# Reading a nanobody interface with a Lactobacillus ferredoxin-type protein

The target, a 4Fe-4S ferredoxin-type domain-containing protein from an unclassified Lactobacillus: MKLLLDSKRCIACGLCLREHPELFDLDDRGIAHFKKNLTSDSSVEIDSKKAKDLRSTITNCPGKAFRIDR

The starting binder, a 120-residue nanobody: EVQLVESGGGLVQAGGSLRLSCAASGFEFEPFFQTWYRQAPGKEREWVAAIKMHGIQYYADSVKGRFTISRDNSKNTVYLQMNSLKPEDTAVYYCNVIVKIGGGGWDFYWGQGTQVTVSS

In silico complex, binder last:
Amino acid sequence: MKLLLDSKRCIACGLCLREHPELFDLDDRGIAHFKKNLTSDSSVEIDSKKAKDLRSTITNCPGKAFRIDR
Amino acid sequence: EVQLVESGGGLVQAGGSLRLSCAASGFEFEPFFQTWYRQAPGKEREWVAAIKMHGIQYYADSVKGRFTISRDNSKNTVYLQMNSLKPEDTAVYYCNVIVKIGGGGWDFYWGQGTQVTVSS
């Protein structure tokens, strides 16, 4: 399944980077993006275990910037 | 040493009010974004409210109209005014700060939390 990040919805709170530094970085304006070593675009492949680990982060995104495509 | 200290939690009856404080000290860099969130036992962490540099405020739908976030820059303190409290607001409330550091990096700080308990 894919985790998608819509950077236009991001409000620069930094919570996703704090919770999952293995997946995320912030640009110089605080907008979240995936680490370059994982993907070059706005999505990353995740398994069902990782999706469970990310549920709180996705649910708690103030901008609702995340979506999971199955 | 950077410290965030939450205070103002306690036991209150439903319909009551509490004011939480998050006092920040020891920062070398200006705070960029400050957030309150909460976690009840056995529940997922839930963001509550945030205030951005320049004072733009954000609220979770569950607290809109009841909670107000504000900042007093002279005291380097962020407040969460919680009105019309409900038993489902019972949680440990945490303050988080993100700062921009030199070299284009970011740093994060969390307080130890303050317990809010709302009895029915």

The target's site includes a loop from Ile11 to Gly14, helical Leu15 and Arg18, the stretch from Leu26 to Gly30, and a patch around Asn60 and Pro62. All structures and binding outcomes here come from computation rather than experiment.

Numbering is sequential along each chain, without an antibody scheme, and residues are the binder's unless marked as the target's. Each mutant is made from and compared with the incumbent, the best design so far.

## Thr35→Val + Tyr58→Leu + Ile98→Asn

If we make these replacements, do we lose affinity?

Prediction: Yes, affinity falls, and the starting design stays.

In that design, Tyr58 in CDR2 rests on target Ile11, while Thr35 in CDR1 and Ile98 in CDR3 graze target Cys13. The mutant has no reliable modelled pose, so contacts cannot show which change hurts.

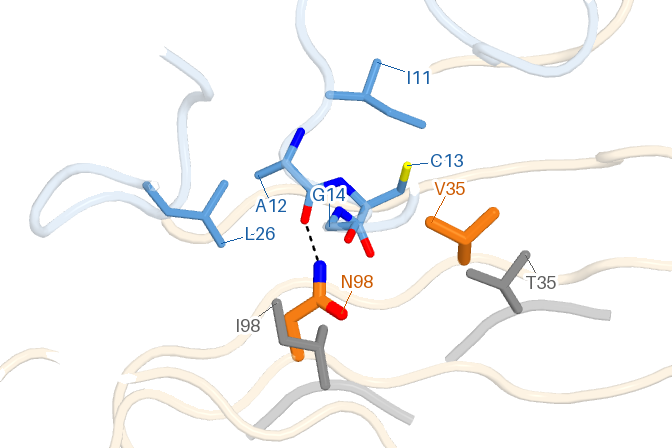
Ile98→Asn and Thr35→Val beside target Ile11 to Gly14 and Leu26, with old side chains gray, new ones orange and target residues blue. Here and below, any dashes link polar atoms that lie close in one sampled model; some don't hold up in repeat predictions, and the text doesn't count them.

## Lys52→Val + Trp106→His + Phe108→Trp

Is it true that this set would leave binding unaffected?

Prediction: No, binding would drop.

Lys52 in CDR2 only brushes the target. In CDR3, Trp106 covers target Leu26 and Gly30, and Phe108 lies against target Gly14, Leu17 and Arg18. Shrinking one ring and enlarging the other may spoil the fit, but the mutant's placement is too uncertain to tell.

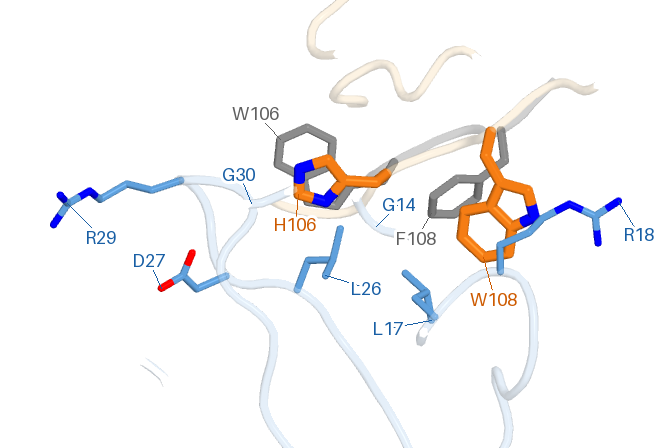
Trp106→His and Phe108→Trp, overlaid on the earlier pose, near target Leu17, Arg18, Leu26 and Gly30.

## Glu28→Thr + Phe108→Asp

What consequence does this pair have for binding?

Prediction: Binding becomes weaker.

Glu28 in CDR1 has no lasting target contact to lose. Aspartate at 108 trades a packed ring for a small charged group, but no dependable pose shows what it does here.

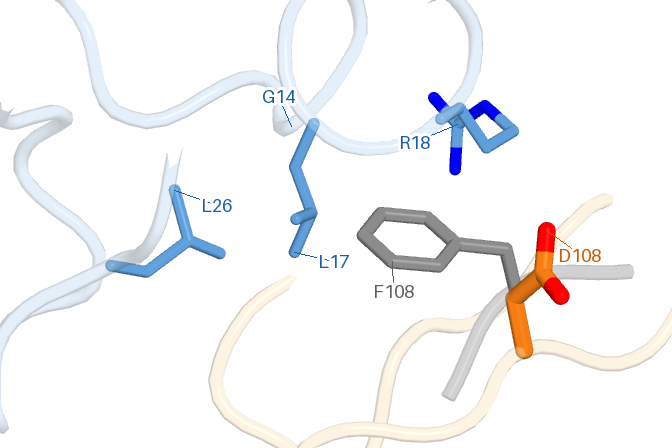
Phe108→Asp with target Gly14, Leu17, Arg18 and Leu26.

## Tyr58→Phe + Asn96→Ser + Phe108→Lys

Which binds more tightly, this mutant or the incumbent?

Prediction: The incumbent does.

Position 58 loses only a hydroxyl, and Asn96 in CDR3 scarcely reaches target Cys13. Lysine at 108 could be repelled by target Arg18, though with the complex poorly defined this remains an inference.

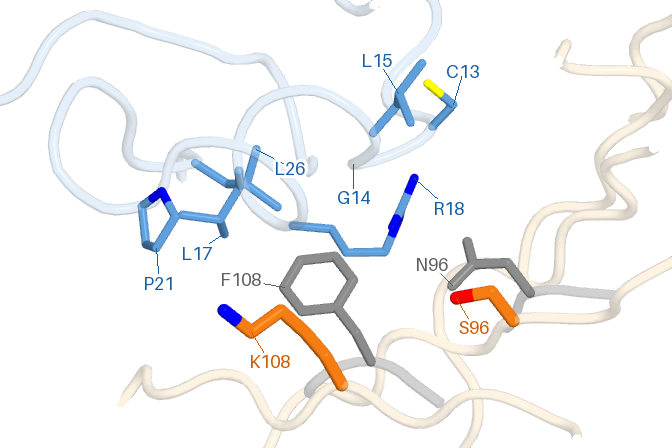
Phe108→Lys and Asn96→Ser near target Cys13, Gly14, Leu17 and Arg18.

## Phe32→Pro + Phe108→Asp

How is binding affected by these two replacements?

Prediction: Negatively.

Two contacting rings go at once, since Phe32 in CDR1 leans on target Arg29. No convincing pose emerges. Aspartate at 108 has now accompanied two setbacks on the starting design, though never by itself.

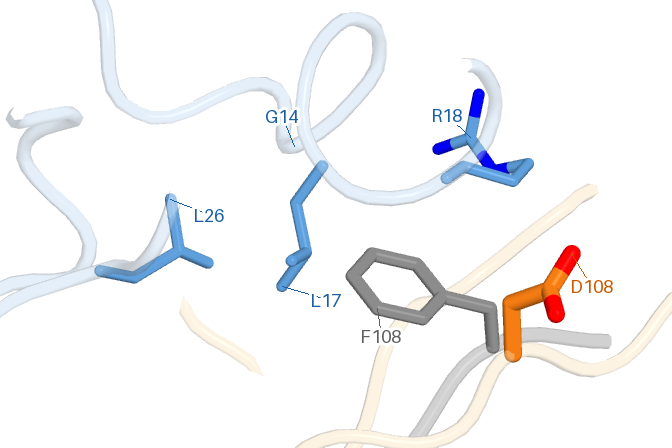
Phe108→Asp amid target Gly14, Leu17, Arg18 and Leu26.

## Phe33→Tyr + Tyr58→Arg + Phe108→His

Does this mutant retain, exceed or fall short of the incumbent's binding?

Prediction: It falls short.

Phe33 in CDR1 sits against target Ile11, Ala12 and Cys13. All three replacements add polarity at packing positions, which could be costly, but the mutant cannot be placed well enough to check.

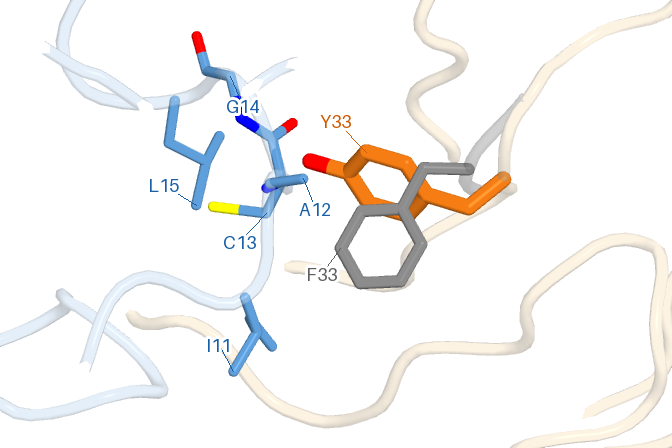
Phe33→Tyr, overlaid on the earlier pose, beside target Ile11 to Leu15.

## Glu28→Thr + Phe32→Pro + Phe33→Ala

Do these changes cost us affinity?

Prediction: No, we gain it, and all three are carried forward.

Position 28 still makes no steady contact. Pro32 settles on target Ala12, where Phe32 met target Arg29, and Ala33 only skims the loop that Phe33 covered. Lys52 now packs against target Ile11, Ile98 against target Ala12, and Phe108 against target Leu15 instead of Leu17, while framework Trp110 leaves target Arg18. A less bulky CDR1 may let its neighbours seat better, though no single replacement can take the credit.

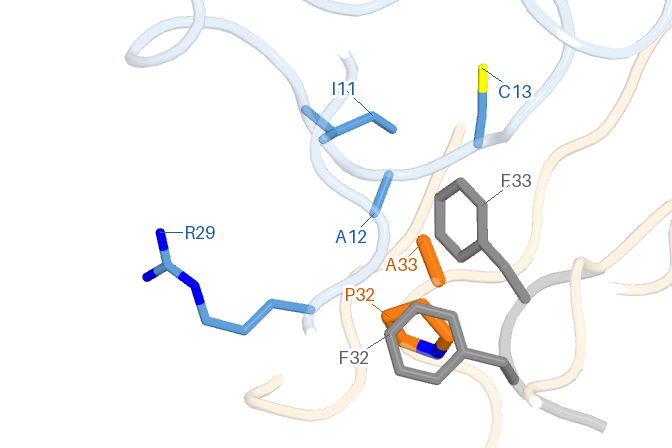
Phe33→Ala and Phe32→Pro with target Ile11, Ala12, Cys13 and Arg29.

## Ile98→Leu + Phe108→Gln

Would this pair leave binding unaffected?

Prediction: No, binding would drop.

Leu98 keeps target Cys13 and Gly14 but exchanges target Ala12 for Leu26. Gln108 hydrogen-bonds to the backbone of target Cys13, giving up the ring's packing on target Gly14, Leu15 and Arg18. Framework Arg45 also ends up near target Arg18. The new bond may not repay the lost packing and this meeting of positive charges.

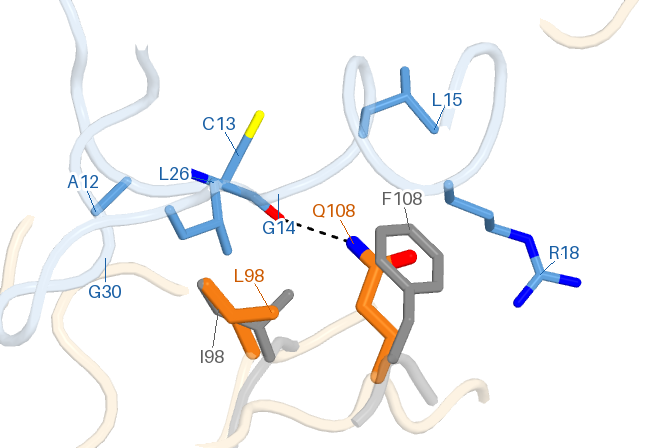
Ile98→Leu and Phe108→Gln near target Ala12 to Leu15, Arg18 and Leu26.

## His54→Asp + Ile98→Asn + Gly102→Ala

What do these replacements do to binding?

Prediction: Binding becomes stronger, and this mutant is the new incumbent.

Neither 54 in CDR2 nor 102 in CDR3 touches the target steadily, before or after. Asn98 holds target Cys13 and Gly14 but releases target Ala12, and Arg45 loses its salt bridge to target Glu19. The contacts do not explain the gain.

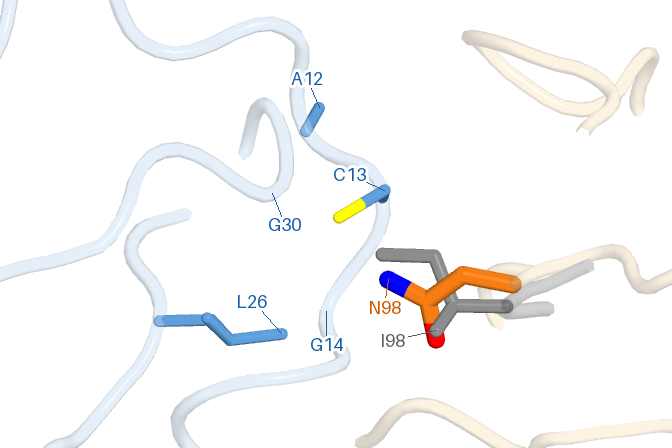
Ile98→Asn beside target Ala12, Cys13 and Gly14.

## Pro32→Ala + Ala50→Leu + Phe108→Val

Compare this mutant with the incumbent: which binds more tightly?

Prediction: The incumbent, by a wide margin.

Ala32 nearly lets go of target Ala12, and Val108 meets target Leu17 and Arg18 but no longer Gly14 or Leu15. In CDR2, Ala50 grazes target Ile11 and Pro62, whereas Leu50 presses on target Cys13 and Leu15.

The binder shifts, perhaps pushed by the leucine's bulk. New hydrogen bonds form from Thr35 and Lys52, but the framework loses Trp47's backbone bond to target Asn60 and Asp61's salt bridge to target Lys64.

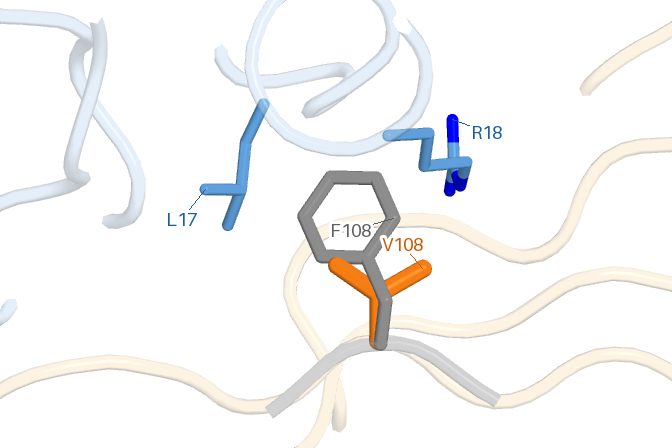
Phe108→Val with target Leu17 and Arg18, the old binder overlaid on the new pose.

## Pro32→Phe + Asn98→Phe + Phe108→Ser

How does binding respond to this combination?

Prediction: Very negatively.

Large rings replace compact residues that face target Ala12, Cys13 and Gly14, while serine strips the packing surface from 108. Crowding at the target loop is plausible, but there is no trustworthy pose to confirm it.

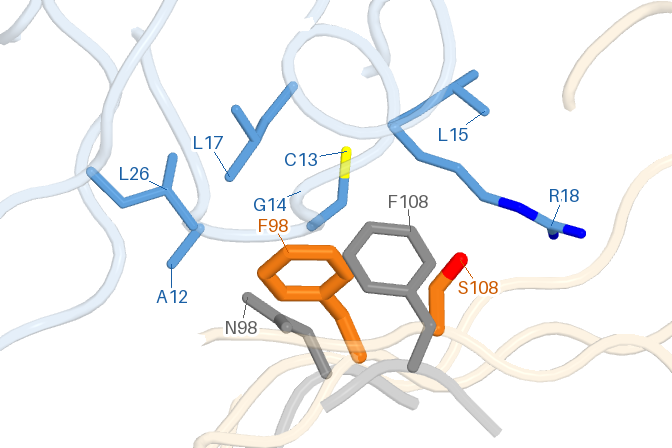
Asn98→Phe and Phe108→Ser near target Ala12 to Leu15 and Arg18.

## Ala50→Met + Tyr58→Gln + Asn98→Ser

Determine whether this mutant retains, exceeds or falls short of the incumbent's binding.

Prediction: It falls far short.

The ring on target Ile11 is removed, and the residue on target Cys13 and Gly14 shortens. The binding geometry is left unresolved. Both enlargements of Ala50 accompany large losses, which hints at limited room there.

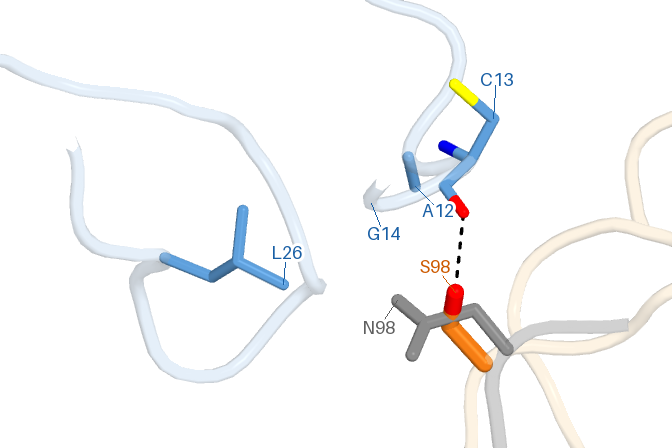
Asn98→Ser with target Ala12, Cys13, Gly14 and Leu26.

## Lys100→Arg + Phe108→Thr

If we make this pair of replacements, do we lose affinity?

Prediction: Yes, affinity falls.

Lys100 in CDR3 hydrogen-bonds to the backbone of target Asp28; arginine instead packs against that residue and forms a salt bridge. Thr108 hydrogen-bonds to target Arg18, and Asn98 to the backbone of target Ala12. These polar gains apparently do not cover the loss of the ring's packing and the lysine's bond.

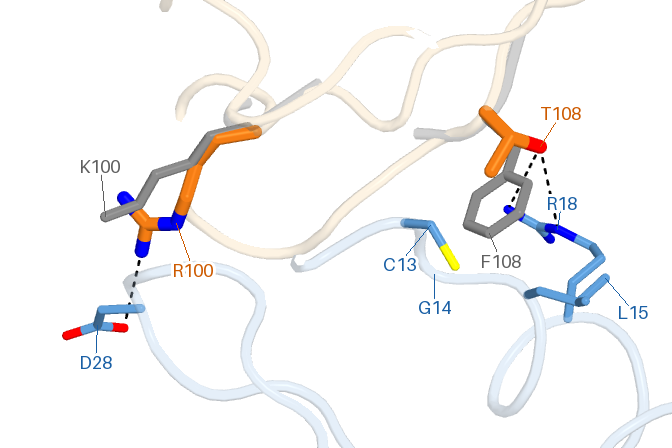
Phe108→Thr and Lys100→Arg with target Gly14, Leu15, Arg18 and Asp28.

## Tyr58→Ser + Asn96→Leu + Phe108→Leu

Is it true that binding would be unaffected here?

Prediction: No, binding would drop.

Leu108 preserves the ring's partners, and Leu96 makes only glancing contact. Ser58 abandons target Ile11 and merely brushes target Pro62. That lost cover is the likeliest cost, despite new hydrogen bonds from framework Tyr37 and from Asn98 to the target's backbone.

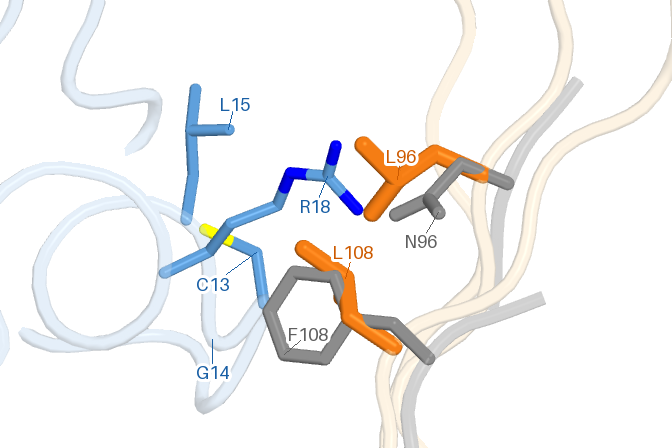
Phe108→Leu and Asn96→Leu beside target Cys13, Gly14, Leu15 and Arg18.

## Tyr58→Ala + Asn98→Glu + Phe108→Val

What consequence does this set have for binding?

Prediction: Binding becomes much weaker.

Two packing rings shrink, and a negative charge replaces the neutral amide facing target Cys13 and Gly14, neither of which offers a positive partner. Any of these could hurt, and the mutant's orientation is too doubtful to separate them.

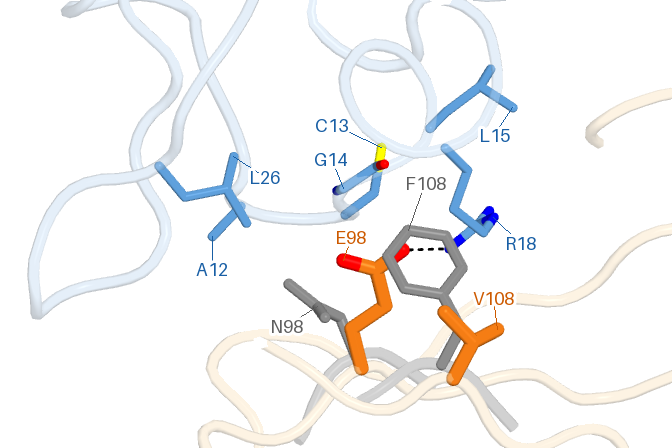
Asn98→Glu and Phe108→Val near target Ala12 to Leu15 and Arg18.

## Thr35→Val + Phe108→Asp

Which holds the target more tightly, this mutant or the incumbent?

Prediction: The mutant, which becomes the incumbent.

Val35 lightly touches target Ile11 as well as Cys13. Asp108 gives up target Gly14 and Leu15, but stays against target Arg18 and adds a salt bridge to it. Charge pairing plausibly repays the lost ring, although the valine may contribute. Both replacements appeared in losing mutants of the starting design, so their value seems to depend on the surrounding residues.

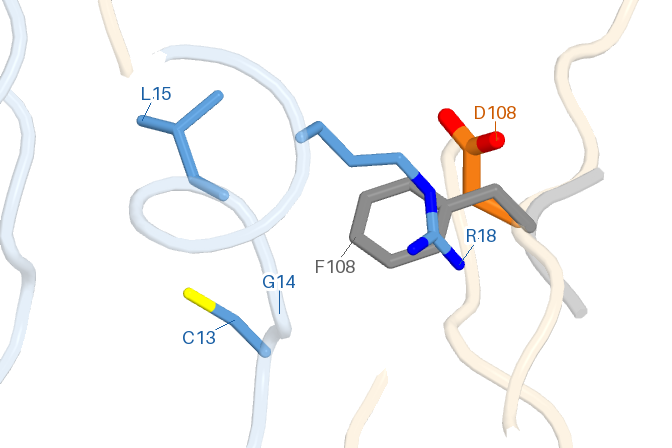
Phe108→Asp with target Cys13, Gly14, Leu15 and Arg18.

## Tyr58→Lys + Asp107→Arg

How is binding affected by this pair?

Prediction: Negatively, so neither replacement is kept.

Lys58 still reaches target Ile11 and Pro62, but a flexible charged chain may suit them less than a ring. In CDR3, Asp107 grazes target Arg18, while Arg107 makes no steady contact, possibly through repulsion. Trp106 gains target Leu17, but Asn98 leaves target Cys13, and hydrogen bonds from Arg45 to target Asn60 and from Lys100 to target Asp28 disappear.

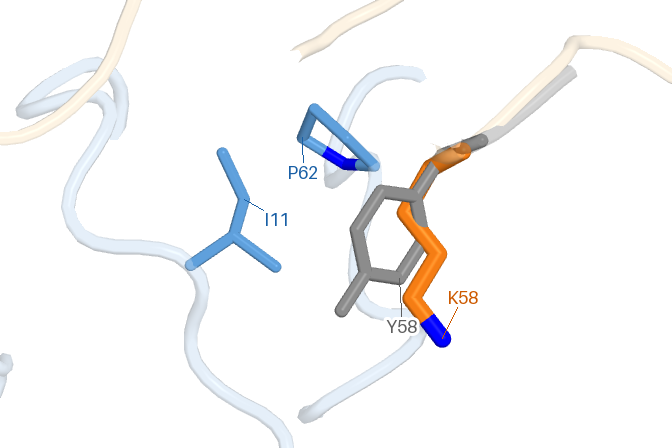
Tyr58→Lys beside target Ile11 and Pro62.

## What this target wants

The best design overall carries Glu28→Thr + Phe32→Pro + Phe33→Ala + Thr35→Val + His54→Asp + Ile98→Asn + Gly102→Ala + Phe108→Asp. It is predicted to bind far better than the start, with a confidently modelled interface.

Its sequence: EVQLVESGGGLVQAGGSLRLSCAASGFTFEPPAQVWYRQAPGKEREWVAAIKMDGIQYYADSVKGRFTISRDNSKNTVYLQMNSLKPEDTAVYYCNVNVKIAGGGWDDYWGQGTQVTVSS

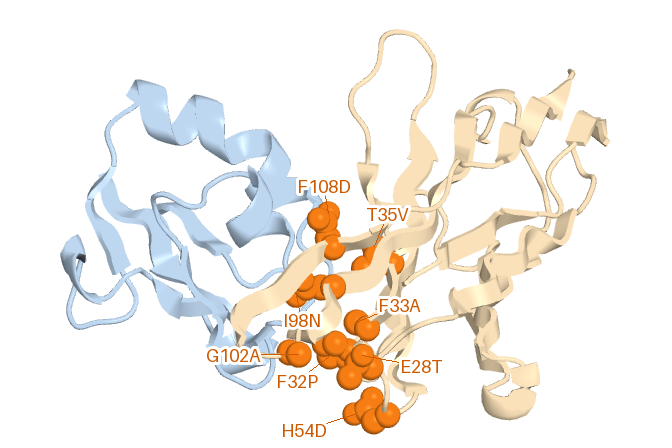
The final complex, with the target pale blue, the binder pale orange and side chains that differ from the start as orange spheres.

Replacements always came in groups, so preferences at single positions are inferences. Around the target's Ile11 to Gly14 loop, the predictions favor compact residues: Pro32, Ala33, Val35 and neutral Asn98. They also favor small Ala50 against target Pro62, with Lys52 on target Ile11 and Tyr58 spanning both. Every mutant that replaces Tyr58 fares worse.

In CDR3, the favored arrangement has large, aromatic Trp106 over target Leu26, Arg29 and Gly30, and positive Lys100 paired with target Asp28. Negative Asp108 pairs with target Arg18, but is favored only alongside the other retained changes. The framework completes the modelled interface: Arg45 and Trp47 make backbone hydrogen bonds to target Asn60, Glu44 bonds to target Ser56, and Asp61 pairs with target Lys64.

The predictions argue against bulk at 50, large rings at 32 and 98 together, positive charge near target Arg18, and changes that pull the framework away from target Asn60.